User: The target is a DUF3263 domain-containing protein from Rhodococcus: MIDDSAIEDMRIIEFARQWLPYGGGTTGDLLVEFGMTPACYIARLDSILAGPTANQLDPNFRDDLRRFVSVRASRPAPTA

The starting design is a nanobody: QVQLQESGGGLVQPGGSLRLSCAASGSIAGVPMVGWYRQAPGKQREPVAISPRGMAPQYAEPVKGRFTISRDNAQNKVYLQMNSLKPEDTAVYYCWLYLGYRGSESWGQGTQVTVSS

A model of the two together, with the target as the first chain:
């Protein structure tokens, strides 16, 4: 069922899709677009990937996103 | 600035079908999400069908199995095929694009769908 939270998750995924080829996106863009620090963004992506939405993502993109999150979750992101 | 114009609404009997079209003034090929919302009298506008790029479309529970969102990137159109229509589907239907940057959204003017009362 779609609701405001599901649509926000999709916006976050689209931001990731746009910027992942370029290293993930800037701290400034995350704050303006979502009100998030890089750490919150990584945590939110990790949560999305653990839930049912992950099964709907293109497999190549999903694998790239999981790799991106895994690298940043095992090393604390720099603070903004 | 992408402008949107819906068409295909009208009066239909319960159990009938309609296909809504949304013509975009610019390319939709790179648009991250396309969707349809609806607003029934006295209610808030609610999402009906959302088609995120790179994901399967998602639907509101009352319309699952009956409605299908699609897009034609060559003609810059978004469609909503509505089958097995019910009186509770009566609403103004709005085409919606999420443009992916700086919080940009685009909305159509709406098209009335009335399922026979």
């Amino acid at each position: 069922m779609i609701d405001d939270s599901a649509i926000e998750d999709m916006r976050i995924i689209e931001f990731a899709r746009q910027w992942l080829p370029y290293g993930g996106g800037t701290t400034g863009d995350l704050l303006v677009e979502f009100g998030m620090t890089p750490a919150c963004y990584i945590a939110r992506l990790d949560s999305i990937l653990a839930g049912p939405t992950a099964n709907q993502l293109d497999p190549n993109f999903r694998d790239d996103l999981r790799r991106f999150v895994s690298v940043r979750a095992s090393r604390p992101a720099p603070t903004a | 600035q992408v402008q949107l114009q819906e068409s295909g609404g009208g009066l239909v009997q319960p159990g009938g079908s309609l296909r809504l079209s949304c013509a975009a003034s610019g390319s939709i090929a790179g648009v991250p999400m396309v969707g349809w919302y609806r607003q029934a009298p006295g209610k808030q506008r609610e999402p009906v069908a959302i088609s995120p790029r790179g994901m399967a479309p998602q639907y509101a529970e009352p319309v699952k199995g009956r409605f299908t969102i699609s897009r034609d990137n060559a003609q810059n159109k978004v469609y909503l095929q509505m089958n097995s229509l019910k009186p509770e589907d009566t609403a103004v239907y709005y085409c919606w694009l999420y443009l992916g940057y700086r919080g940009s959204e685009s909305w159509g003017q709406g098209t009335q769908v009335t399922v026979s009362s």

How does it sit on the target?

Expert: Numbering runs sequentially along each chain, not by an antibody scheme. The nanobody's CDR1 lies against a target helix, with Pro32 on target Glu14 and Met33 on Met10 and Arg11. In CDR2, Arg53 forms a salt bridge with target Glu14, and Met55 meets Thr53, Gln56 and Leu57. In CDR3, Tyr98 and Glu105 engage target Arg11, while Arg102 reaches Asp29 and Glu33. Framework Pro47 covers target Ile2 and Ile7.

All structures and binding effects here are computed, and confirming them would take experiments.

User: What does the first step, p.Gly54Glu with p.Tyr59Trp and p.Tyr98Phe, do?

Expert: It comes out behind the starting design in the prediction. Originally, binder Gly54 and Tyr59 only graze the target, while Tyr98 rests against target Arg11. The variant cannot be placed reliably, so contacts do not explain the result.

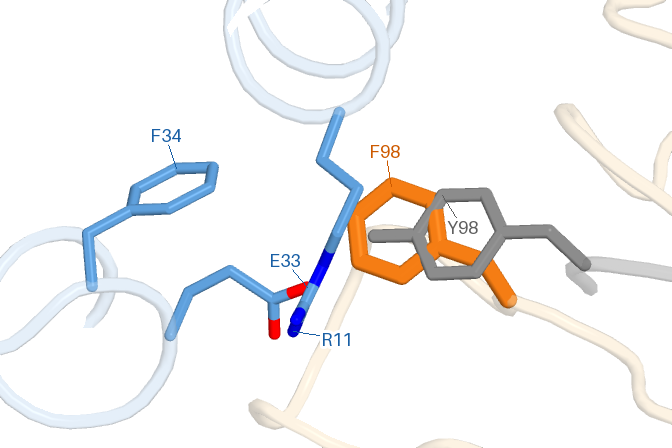
The p.Tyr98Phe substitution, old side chain gray and new orange, with target Arg11, Glu33 and Phe34 in blue. Throughout, dashed lines are the polar contacts of just the one model drawn; the text counts only contacts that most of the models share.

User: And p.Met33Gly, p.Arg53Leu and p.Tyr98Phe together?

Expert: This variant is predicted to bind far worse, so the starting design stays. It removes the side chain touching target Met10 and Arg11 and the charge paired with Glu14. Either loss could matter, but the pose is uncertain and no substitution is isolated.

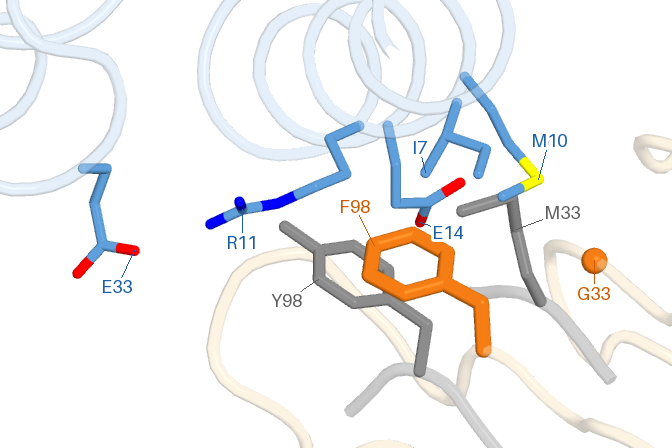
The p.Tyr98Phe and p.Met33Gly substitutions near target Met10, Arg11, Glu14 and Glu33.

User: What about p.Gly100Tyr in CDR3?

Expert: Predicted binding is essentially unchanged, and glycine stays. Where glycine brushes target Gln18, tyrosine lies against Glu14 and Gln18 and hydrogen-bonds to the Glu14 backbone. However, binder Arg102 loses its salt bridge to target Asp29, which may cancel the gain.

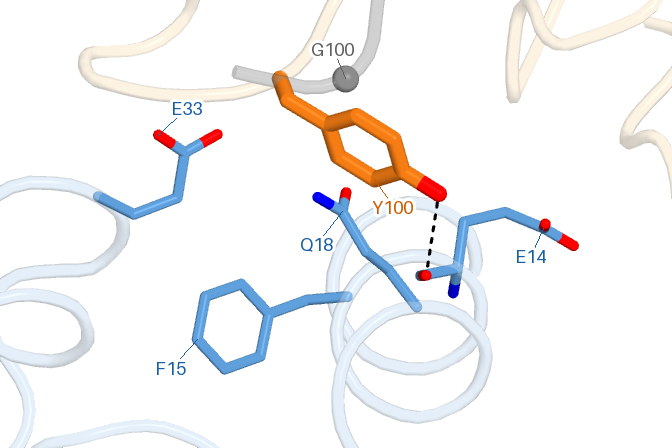
The p.Gly100Tyr substitution with target Glu14, Phe15, Gln18 and Glu33.

User: How does p.Gly54Phe in CDR2 fare?

Expert: The modelled interface improves, making this the best design so far. Glycine offers little contact, whereas the ring reaches target Met10, Ile13, Glu14, Arg17 and Leu57. Binder Ile50 also gains contact with target Met10. The phenylalanine probably helps by burying nonpolar surface, including the carbon stems of the charged residues.

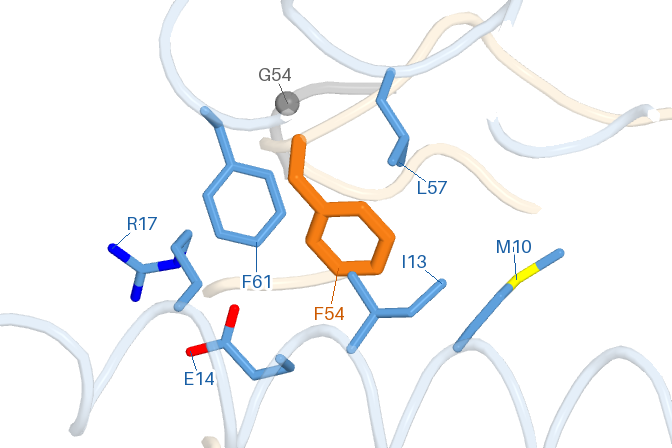
The p.Gly54Phe substitution with target Met10, Ile13, Glu14, Arg17, Leu57 and Phe61.

User: What happens with p.Tyr101His in CDR3?

Expert: It is predicted to bind more tightly and is kept. Tyrosine contacts target Phe15, Trp19, Asp29 and Glu33 and hydrogen-bonds to Asp29; histidine merely skims Glu33. Yet new hydrogen bonds join the binder's Gly100 backbone to target Gln18, and binder Arg102 to the target's Val32 backbone. The smaller ring may let the surrounding loop settle better.

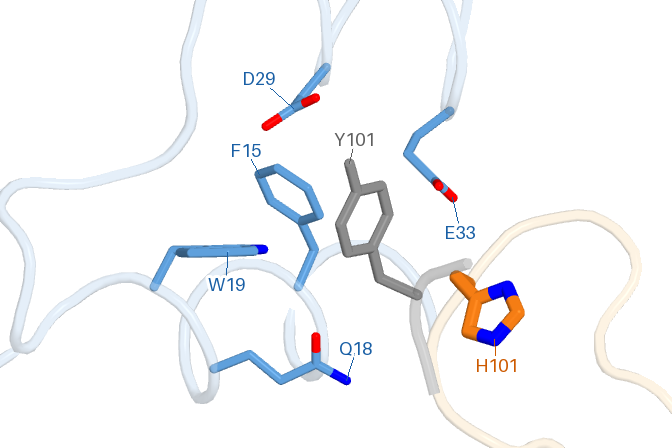
The p.Tyr101His substitution with target Phe15, Gln18, Trp19, Asp29 and Glu33.

User: And p.Met55Tyr?

Expert: The modelled interface deteriorates sharply, so methionine stays. Tyrosine keeps the contacts with target Thr53, Gln56 and Leu57 and adds Ile13. But neighboring binder Phe54 loses target Met10, Phe61 and a backbone hydrogen bond with Asp58, suggesting that the rigid newcomer unseats it.

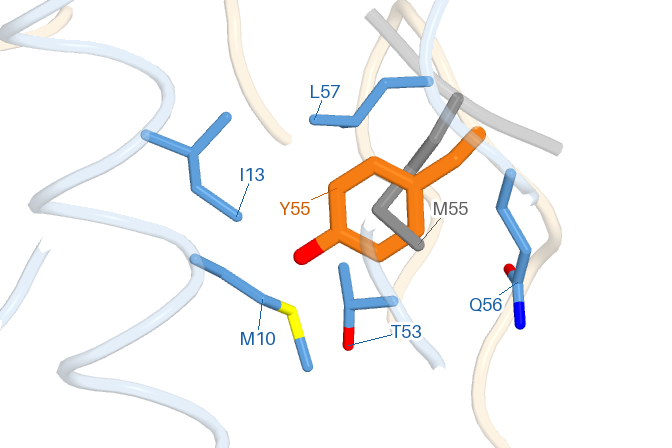
The p.Met55Tyr substitution with target Met10, Ile13, Thr53, Gln56 and Leu57.

User: What does p.Ala56Ile do?

Expert: It comes out ahead in the prediction and is carried forward. Alanine hardly reaches target Gln56, while isoleucine rests against it and their backbones form a hydrogen bond. The branched side chain may favor a CDR2 shape suited to that pairing, although binder Phe54 loses target Leu57 and binder Gly100 loses its bond to Gln18.

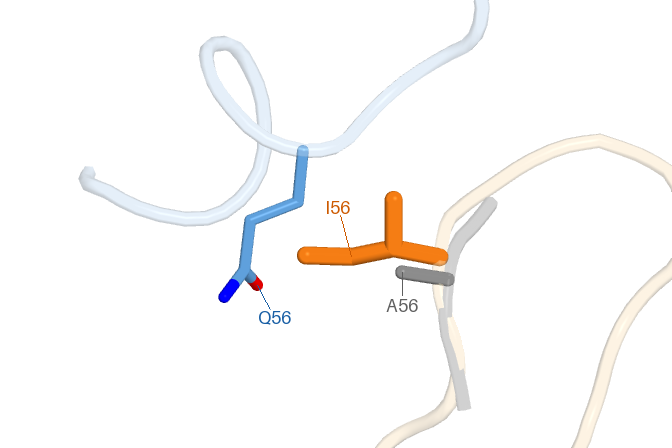
The p.Ala56Ile substitution beside target Gln56.

User: The next step combines p.Pro57Ile, p.Tyr59Leu and p.Glu105Asp. What follows?

Expert: The combination is predicted to bind better and becomes the best design so far. Before and after, binder position 57 has no persistent contact, 59 grazes target Ile2, and 105 forms a salt bridge with target Arg11. Binder Gly100 regains its bond to target Gln18, while some CDR2 packing is lost. These contacts give no clear explanation, and no single substitution can take the credit.

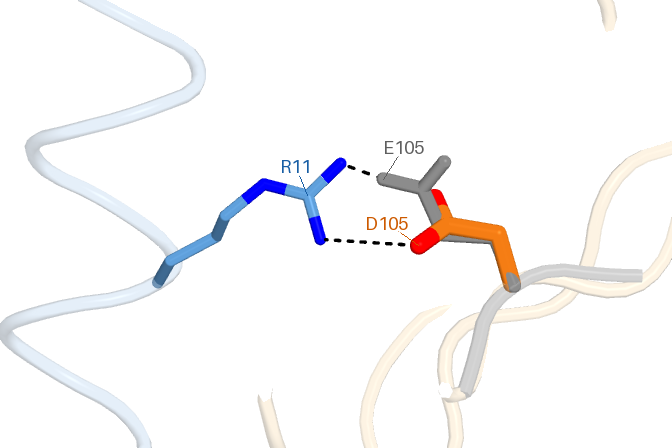
The p.Glu105Asp substitution beside target Arg11.

User: What about p.Phe54Leu, p.Leu59Pro and p.Asp105Ser?

Expert: They fall far behind in the prediction and are dropped. The ring against the target helix and the charge facing target Arg11 both disappear, and proline restricts the backbone. With no dependable pose, their shares of the loss remain unclear.

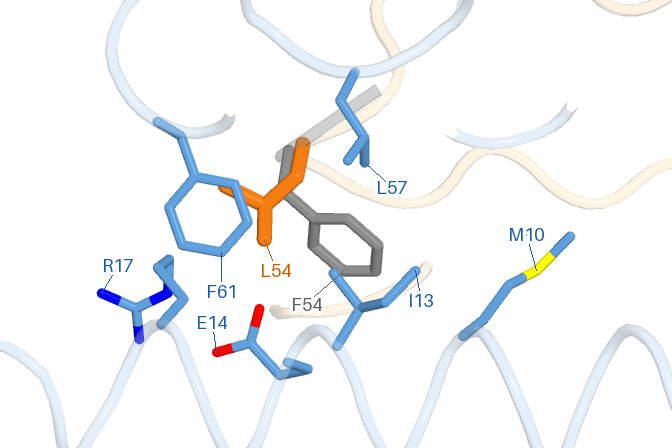
The p.Phe54Leu substitution with target Met10, Ile13, Arg17 and Phe61.

User: And p.Asp105Val alone?

Expert: It is predicted to bind much more weakly, so aspartate stays. Uncharged valine cannot keep the salt bridge to target Arg11 and finds no lasting contact. Binder Gly100 also loses its bond to target Gln18, and binder Arg102 loses contacts with Glu33. The salt bridge may therefore anchor much of CDR3.

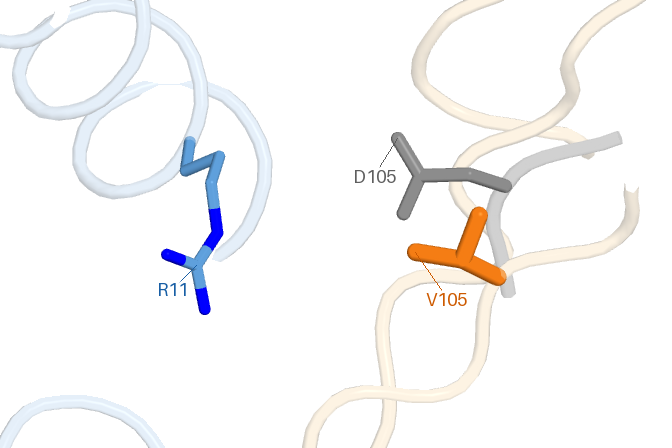
The p.Asp105Val substitution beside target Arg11.

User: How does p.Phe54Ile compare?

Expert: Predicted binding is worse, and phenylalanine remains. Isoleucine still meets target Met10, Ile13, Glu14 and Arg17, but lacks the Phe61 contact and the backbone bond with Asp58. Despite gains elsewhere, including a salt bridge from binder Arg53 to target Glu14, the site seems to prefer the ring's longer reach.

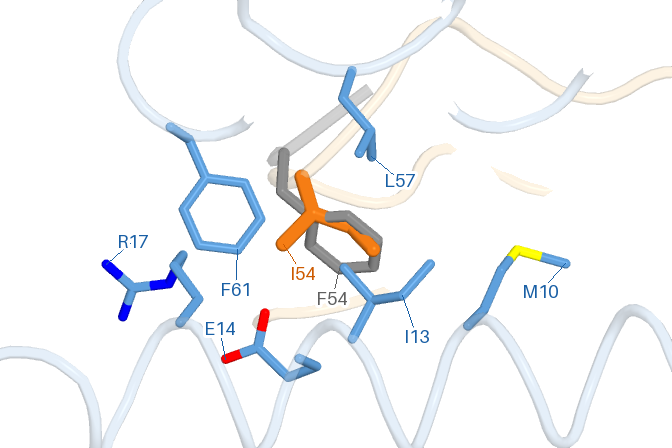
The p.Phe54Ile substitution with target Met10, Ile13, Glu14, Arg17 and Phe61.

User: What does p.Leu59Trp change?

Expert: It comes out about level in the prediction, so leucine is retained. Both residues only brush target Ile2, so the extra bulk apparently finds little to engage.

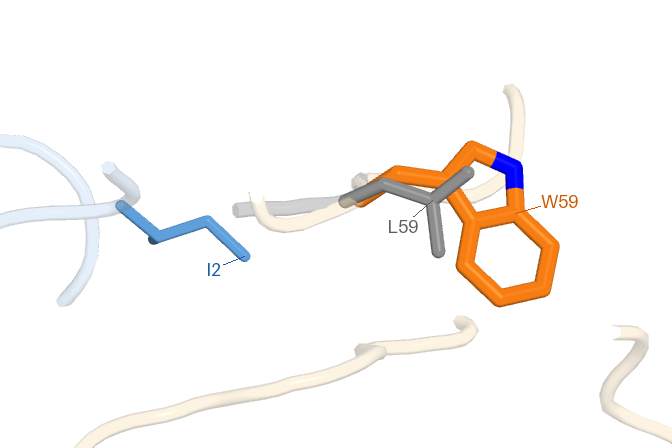
The p.Leu59Trp substitution beside target Ile2.

User: What about p.Tyr98Asp?

Expert: The modelled interface deteriorates greatly, and tyrosine stays. Aspartate keeps the contact with target Arg11 and even adds a salt bridge. However, binder Phe54 loses target Met10, Ile13 and its backbone bond with Asp58. Replacing the tyrosine may shift the nanobody, costing more in CDR2 than the charge pair returns.

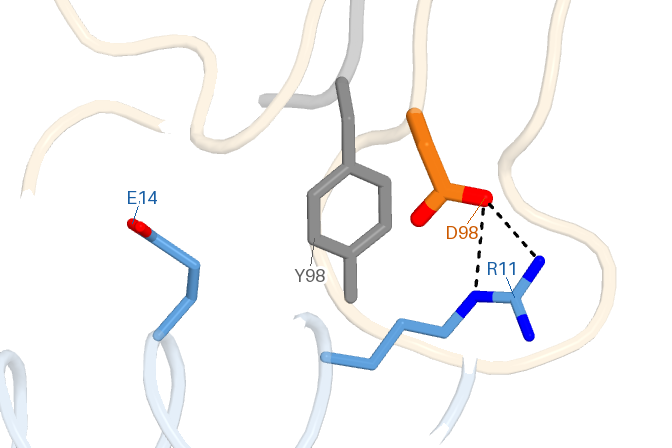
The p.Tyr98Asp substitution with target Arg11 and Glu14.

User: And p.Ile50Trp in CDR2?

Expert: This one is predicted to bind far more weakly and is set aside. Isoleucine sits against target Met10. Tryptophan may be too large for that space, but there is no trustworthy pose to confirm it.

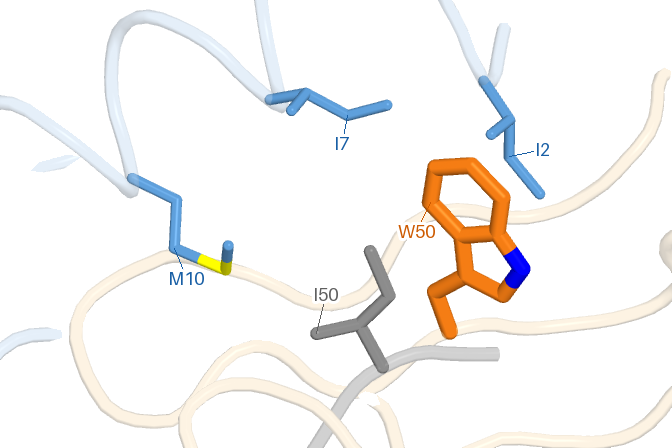
The p.Ile50Trp substitution with target Ile2, Ile7 and Met10.

User: What happens with p.Phe54Gly?

Expert: The reversion comes out behind in the prediction and is not kept. Glycine only skirts target Arg17, Leu57 and Asp58, giving up the ring's packing and the backbone bond with Asp58. This again suggests that covering the nonpolar patch matters.

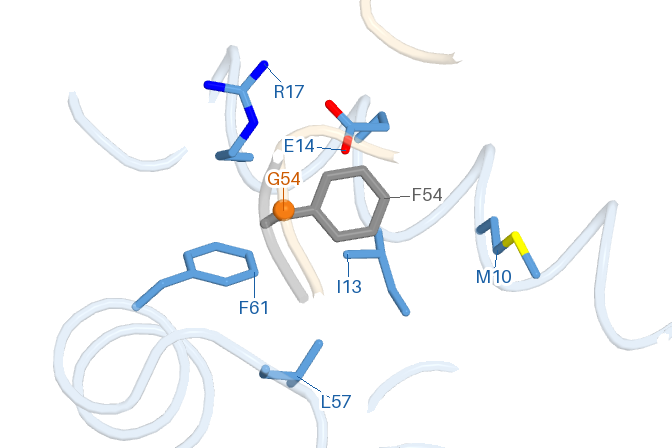
The p.Phe54Gly substitution with target Met10, Ile13, Arg17, Leu57 and Phe61.

User: And p.Ile50Asn, p.Pro52Ser and p.Tyr98Arg together?

Expert: Predicted binding is far worse, so none is adopted. Polar residues replace binder Ile50, which contacts target Met10, and Pro52, which grazes it. Arginine replaces the ring beside target Arg11. Lost nonpolar contact and charge repulsion are plausible causes, but the variant's placement is uncertain and the effects cannot be separated.

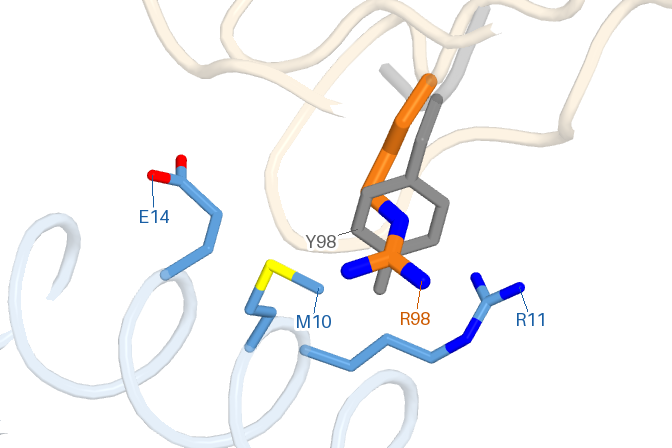
The p.Tyr98Arg substitution, with the variant laid onto the earlier design's pose, near target Met10, Arg11 and Glu14.

User: Which design is best overall?

Expert: It carries p.Gly54Phe, p.Ala56Ile, p.Pro57Ile, p.Tyr59Leu, p.Tyr101His and p.Glu105Asp. It is predicted to bind far better than the start, with a confidently modelled interface.

Its sequence is: QVQLQESGGGLVQPGGSLRLSCAASGSIAGVPMVGWYRQAPGKQREPVAISPRFMIIQLAEPVKGRFTISRDNAQNKVYLQMNSLKPEDTAVYYCWLYLGHRGSDSWGQGTQVTVSS

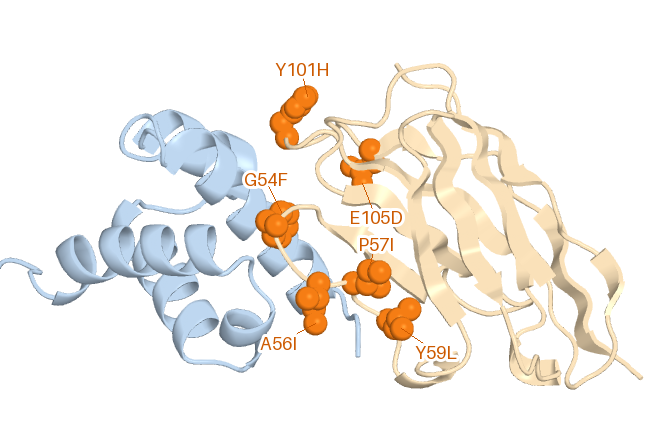
The whole final complex, target pale blue and binder pale orange, with side chains that differ from the start as orange spheres.

User: What does this target want from a binder?

Expert: In CDR2, the predictions favor phenylalanine at 54, covering target Met10, Ile13, Glu14, Arg17 and Phe61. Around it they favor moderately sized nonpolar residues: Ile50 against target Met10, flexible Met55 near Leu57, and Ile56 pairing backbones with Gln56.

In CDR3, they favor an acidic residue at 105 and tyrosine at 98, both facing target Arg11. Histidine is preferred to tyrosine at 101, with its neighbors Gly100 and Arg102 hydrogen-bonding to target Gln18 and Glu33.

They argue against shrinking binder position 54, putting bulky rings at 50 or 55, removing the charge at 105, or placing aspartate at 98. Extra bulk at 59 or 100 brings no predicted benefit, and a new contact seems worthwhile only when the main contacts of both loops survive it.